# Side-chain swaps in a minibinder for a YdhG-like protein

The target is a YdhG-like domain-containing protein from a candidate division KSB1 bacterium.

Target sequence: MPIFQINVSVILQMAVHRNQFKTTQPAAGRITPEKFLSGFPPTTQALAQRLRELIKQTVPNCIEKVYPGWRLLGYRVLIKNKSHYFCFIAPLPDGVVLGFEYGIFISDPEGLLQGEGKQVRQLTVKSQKGIRSRKFAAFIKEAAELAALPKRELVRKQLANETAAIPHSSC

Starting binder: MEEEEDEEEKAYRKFAEENFQERYQLMKAQLEDYDLTPEQKAELKRRLRAKALKEGLISMEEIHDIVMKFAEELAEKE

The two are predicted to dock like this:
């Protein structure tokens, strides 16, 4: 199984779980975060609430929205009258996922971020001890900063850096 | 220089196409929430792909906006 398919499999796992609730879910944006989370175990709710607080403290101008179809809380940052999607909280039966929409570009020299796809990175949290507030806040802040940047140029830089060590002696 | 620029653009396009395919697989389940014909789904996929290749990546927010605009266009034709 290719590594990128494993990442897609995790995301599809969330989508399959969503399908189990498809006929009973309200339209996107009409359900409160508290109502959305109430369908999950109390430990999941507590973890999600703590991450919600951390995101709002780190990015005070964020906009929170429930996306019932994706089974997540999504976060946008408002910059110059434009909103930019940057991270999400996906509740699980035994924990929560803190995801970063453009996580591939987040500085992570310690390798804490998970994921093998071309765009998204995430942290799976199963306990209060797993929430490393300073580290998570740094990731959240960088994610919000990246959200407004031209993604085409970020991709080009990353691809160029992957080949930068090859000198040309002649053509 | 000209050959390297062609290879850079090919690598970018390959990355953007692979990213679009990955994002589209996630979106397909969401599209089942809408009563769309196969032709309408194909047109929506084409619009999403065009946006993703132009911008490099496509976010859930951009997917949402494109889907909502398409739905608005369908309502205007009825």
């Amino acid at each position: 199984m290719p590594i990128f398919q494993i990442n897609v499999s995790v995301i599809l796992q969330m989508a399959v779980h969503r399908n189990q609730f498809k006929t009973t879910q309200p339209a996107a944006g009409r359900i409160t975060p508290e109502k959305f989370l109430s369908g999950f175990p109390p430990t999941t709710q507590a973890l999600a609430q703590r991450l919600r607080e951390l995101i709002k403290q780190t990015v005070p101008n964020c906009i929170e929205k429930v996306y019932p179809g994706w089974r997540l809380l999504g976060y946008r940052v408002l910059i110059k009258n434009k909103s930019h999607y940057f991270c999400f909280i996906a509740p699980l039966p035994d924990g929560v996922v803190l995801g970063f929409e453009y996580g591939i570009f987040i500085s992570d020299p310690e390798g804490l971020l998970q994921g093998e796809g071309k765009q998204v990175r995430q942290l799976t949290v199963k306990s209060q001890k797993g929430i490393r507030s300073r580290k998570f806040a740094a990731f959240i802040k960088e994610a919000a900063e990246l959200a407004a940047l031209p993604k085409r140029e970020l991709v080009r830089k990353q691809l160029a850096n992957e080949t930068a060590a090859i000198p040309h002696s002649s053509c | 220089m000209e050959e390297e620029e062609d290879e850079e653009e090919k690598a970018y396009r390959k990355f953007a196409e692979e990213n679009f395919q990955e994002r589209y697989q996630l979106m397909k389940a969401q599209l089942e929430d809408y009563d769309l014909t196969p032709e309408q789904k194909a047109e929506l996929k084409r619009r999403l792909r065009a946006k993703a290749l132009k911008e490099g990546l496509i976010s859930m927010e951009e997917i949402h906006d494109i889907v909502m605009k398409f739905a608005e266009e369908l309502a205007e034709k009825e």

All structures here are computed, so every effect on binding is a prediction rather than a measurement.

## Helices 1 and 3

Would replacing the starting binder with the N19Y, Q30M variant improve binding?

Prediction: No, it's a setback. Y19 keeps the hydrogen bond to target Q119 and adds contact with K118, while M30 rests against target W70 as the glutamine did. The binder settles differently, but the contacts don't explain the loss. The starting binder remains the parent sequence.

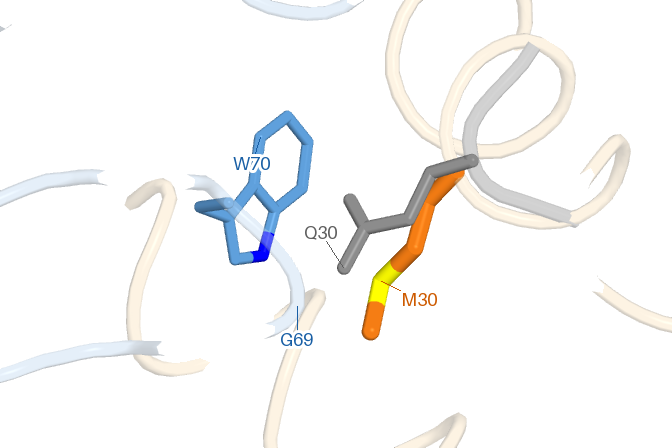
Q30M near target G69 and W70, with the old binder overlaid on the new pose (old side chain gray, new orange, target blue). These views use one predicted model apiece and draw its polar contacts as dashes; a bond that most other predictions lack is treated as absent in the text.

Is the M60L, M68Q variant a tighter or looser binder than the parent sequence?

Prediction: Tighter. L60 retains methionine's contacts with target W70 and Y85 and its backbone hydrogen bond to E101, and also reaches L72. Branched leucine may fill this hydrophobic patch better. Position 68 has no lasting target contact either way, though neither swap is tested alone. Both carry forward.

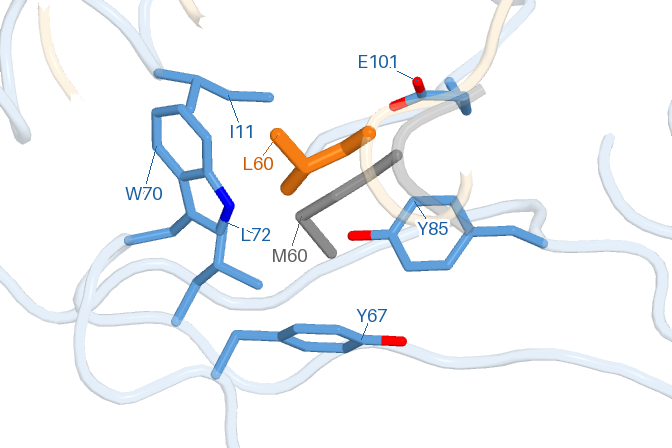
M60L among target W70, L72, Y85 and E101.

Would the A29I, E61V variant lose grip on the target?

Prediction: Yes, its grip loosens. Position 29, previously just grazing the target, gains a backbone hydrogen bond to its R18. But V61 trades a salt bridge to target R76 and a hydrogen bond to S83 for contact with Y67. Those polar losses may outweigh the gains, and both swaps are dropped.

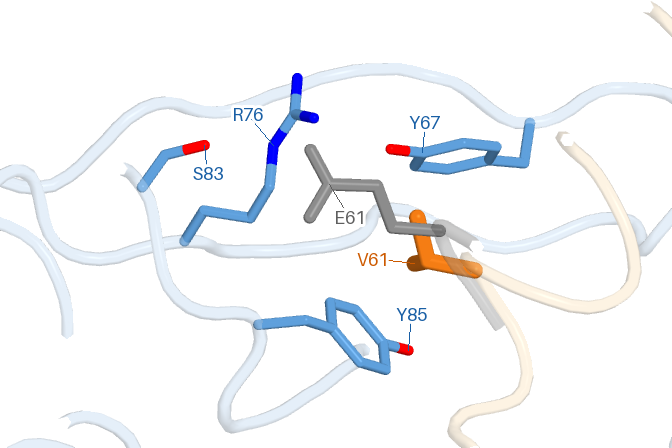
E61V beside target Y67, R76, S83 and Y85.

Does the Y12I, D33I variant gain or lose affinity?

Prediction: It gains affinity. Y12 lies against target R152 and V155, whereas I12 meets V155 and R156. I33 replaces a salt bridge to target R18 with simple packing. Binder N19 also picks up target K118, and the backbone of binder L53 hydrogen-bonds to R152. The smaller residue at 12 may let the binder seat better, but credit can't be divided. Both swaps join the parent sequence.

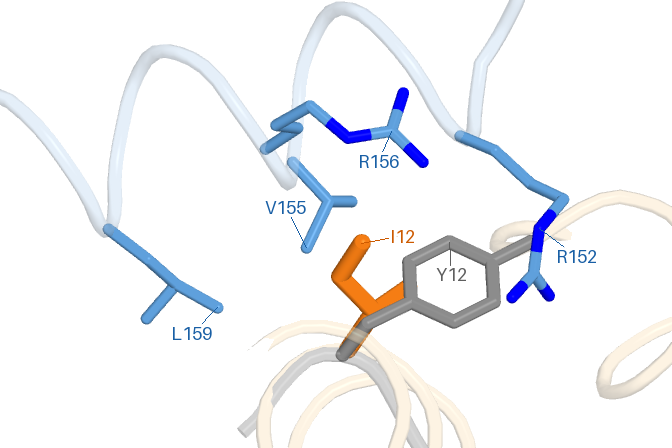
Y12I facing target R152, V155, R156 and L159.

## The loop and its flanking helices

What happens when the binder carries K54E and H64F?

Prediction: Binding probably deteriorates. Position 54 only brushes target R152 with either charge. F64 adds target W70 to histidine's contact with Y67, but binder Q30 loses W70 and L60 loses target L72. The larger ring may disturb its neighbors' packing. Neither swap stays.

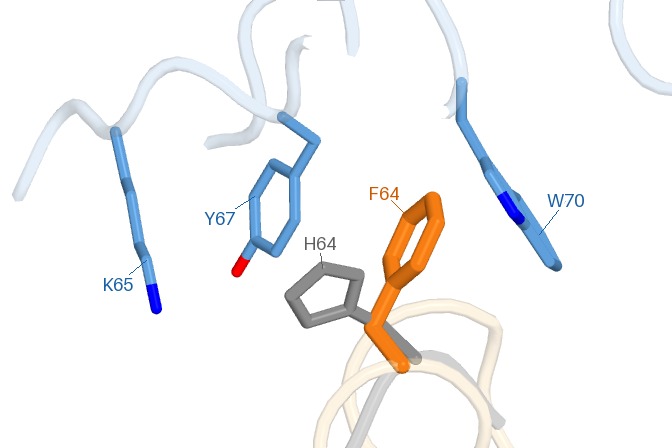
H64F near target K65, Y67 and W70.

Would the L57M, L60T variant improve on the parent sequence?

Prediction: No, it's a step back. M57 keeps leucine's contacts with target Y102, F105, Q119 and K151 but misses V155. T60 gains target I6 and another hydrogen bond to E101, yet lets go of L72, and the binder repositions. Both sites plausibly favor leucine's nonpolar shape, so the leucines remain.

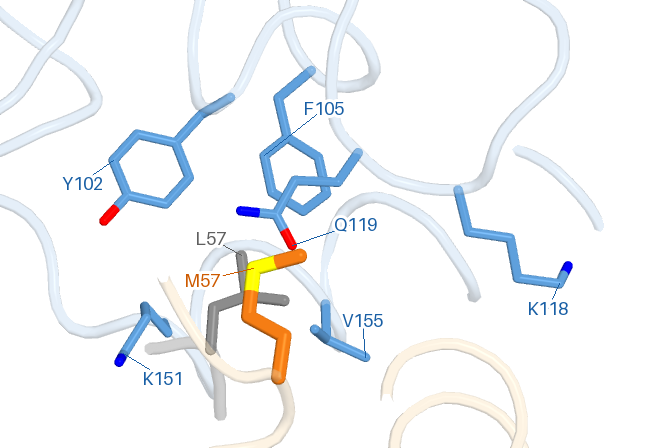
L57M amid target Y102, F105, Q119, K151 and V155.

Does the H64Y variant bind more tightly or more loosely?

Prediction: More loosely. Like phenylalanine, tyrosine touches target W70 as well as Y67, and here the binding position changes. This lone swap, also discarded, suggests that a larger ring fits poorly despite the extra contact.

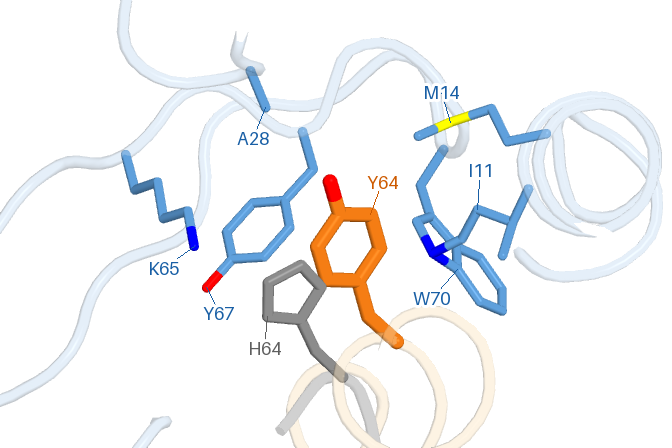
H64Y near target K65, Y67 and W70.

Would I58V cost the binder its grip?

Prediction: Yes, its grip loosens sharply. The backbone hydrogen bond to target Q119 survives, but the binder moves, and its N19, R23 and L53 lose interactions with target K118, Q119 and R152, respectively. Since position 58 binds through its backbone, isoleucine's extra carbon may brace the loop from within. I58 stays.

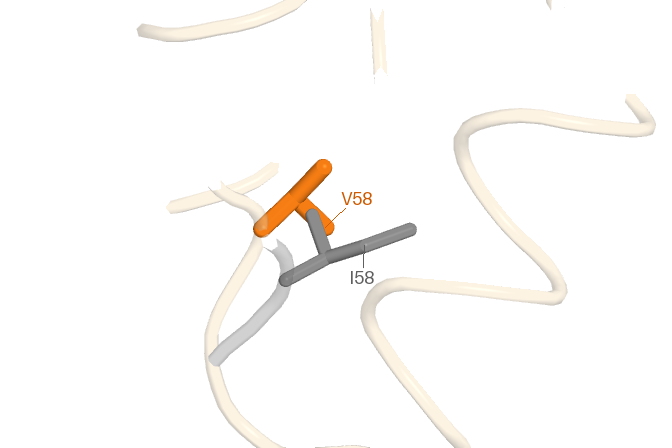
I58V, with no target residue close enough to draw.

Does the S59R variant lose or gain affinity?

Prediction: It loses affinity. Serine nestles against target Y85 and E101. Arginine instead reaches H84 and the backbone of A147 and L149, bringing its positive charge near target K151. The binder shifts, and its E9 loses a salt bridge to target R152. Length and repulsion could both be at fault, and serine is retained.

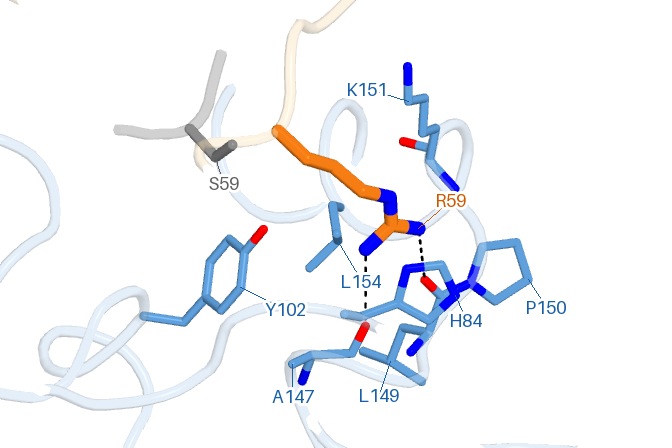
S59R near target H84, A147, L149 and K151.

## Polar and charged contacts

What does H64N do to binding?

Prediction: Binding probably stays level. Asparagine preserves the contact with target Y67 and adds a hydrogen bond to W70. A compact polar residue seems to fit where larger rings struggle, but without a clear gain, the parent sequence keeps histidine.

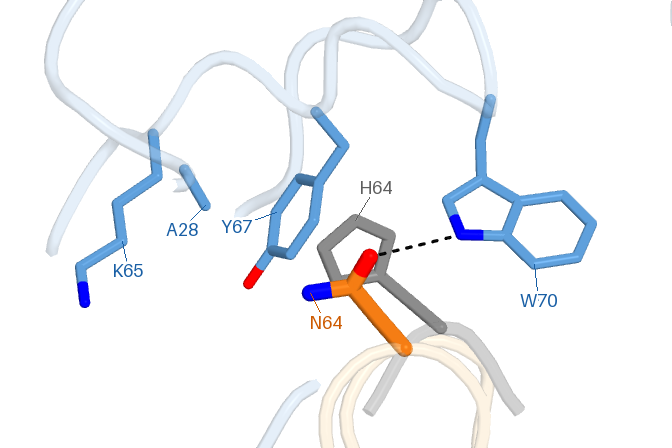
H64N near target K65, Y67 and W70.

Would E61V on its own improve the binder?

Prediction: No, it's a setback. Valine keeps target Y85 and adds Y67, but cannot form glutamate's salt bridge with R76. Binder N19 also slips off target K118. With the swap isolated, the missing charge pair is the likeliest cause, and E61 remains.

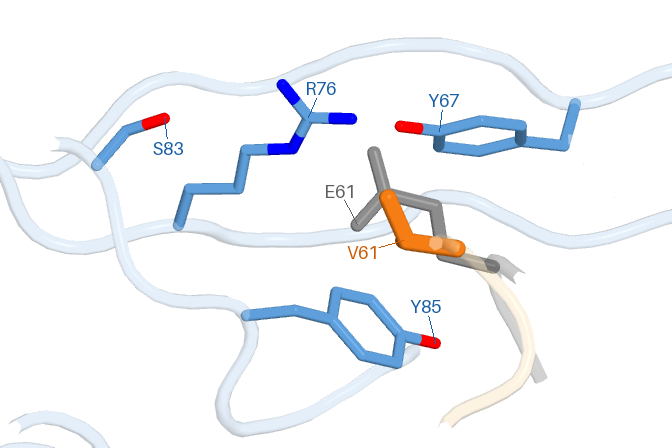
E61V facing target Y67, R76, S83 and Y85.

Is the R23M, L31I variant tighter or looser than the parent sequence?

Prediction: Much looser. M23 still touches target Q119 but forfeits arginine's salt bridge to E101, while I31 loses leucine's marginal contact with W70. Binder Q30 and L57 also lose target W70 and Q119, respectively. The broken salt bridge is the main suspect, though the swaps aren't separated. Neither is kept.

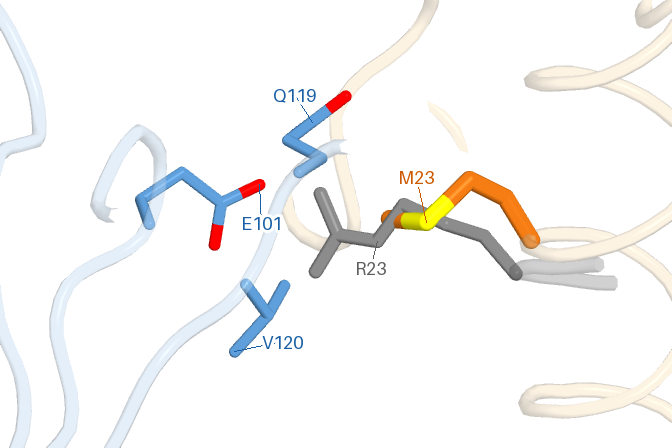
R23M beside target E101, Q119 and V120.

Would the G56D, S59K variant lose its hold?

Prediction: Yes, its hold weakens. D56 makes a salt bridge with target R152, which glycine hardly touches. But K59, like arginine, abandons target Y85 and E101 for H84, A147 and K151. The binder reorients, and its E18 and N19 lose packing against target K118. A long, positive side chain again seems ill-suited to 59, and both swaps are set aside.

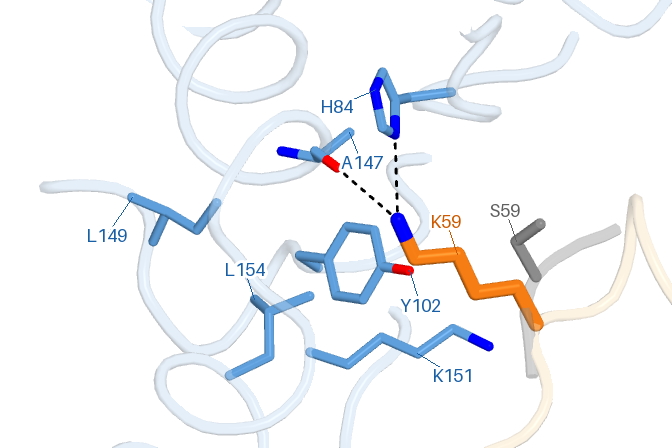
S59K near target H84, A147 and K151, with the old binder overlaid on the new pose.

Does the E61I, E78D variant gain or lose affinity?

Prediction: It loses a great deal. Like valine, I61 contacts target Y67 and Y85 and gives up the R76 salt bridge. Binder N19, E22 and R23 also shed contacts along target residues 117–119. Position 78 stays clear of the target, which points toward 61 without explaining the size of the drop. The parent sequence stands.

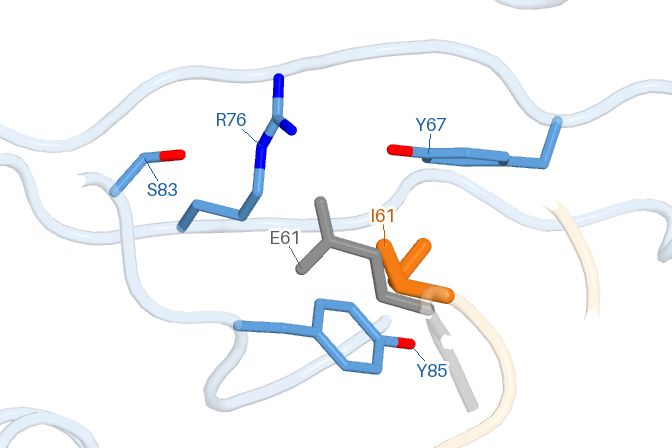
E61I beside target Y67, R76, S83 and Y85.

## Helix 1 beside target K118

What happens when the binder carries F15Y?

Prediction: Binding probably improves. Tyrosine keeps phenylalanine's contacts with target V155 and L159, adds K118 and Q158, and hydrogen-bonds to the K118 backbone. Binder E22 loses its own bond to that backbone, but a ring that both packs and offers a hydroxyl appears worth the trade. The swap is kept.

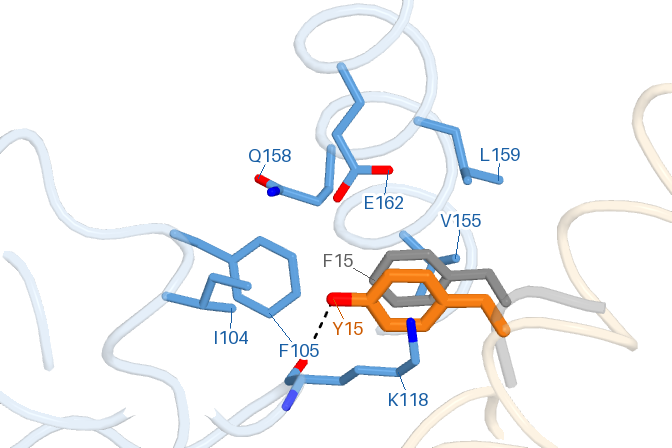
F15Y among target K118, V155, Q158 and L159.

## What this target wants

The best design carries Y12I, F15Y, D33I, M60L and M68Q. It is predicted to bind far better than the starting binder, with a confidently modeled interface.

Final binder: MEEEEDEEEKAIRKYAEENFQERYQLMKAQLEIYDLTPEQKAELKRRLRAKALKEGLISLEEIHDIVQKFAEELAEKE

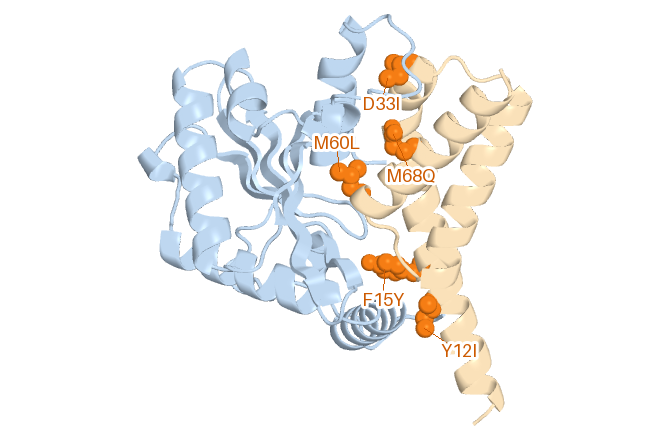
The final complex, with the target pale blue, the binder pale orange and changed side chains as orange spheres.

The predictions favor a hydrophobic center: binder L57 against target Y102, F105 and V155, and L60 against W70, L72 and Y85. Between them, they favor isoleucine at 58 and a small serine at 59. On helix 1, tyrosine suits position 15, and isoleucine appears to suit 12, although that swap is tested only with D33I.

Around this center, the models pair opposite charges: binder R23 with target E101, E61 with R76, E18 with K118, and E8 and E9 with the R152/R156 patch. Binder position 64 does best with histidine or asparagine.

The predictions argue against shortening I58, long positive residues at 59, larger aromatic rings at 64, and trading the charge at 61, or probably 23, for hydrophobic contact.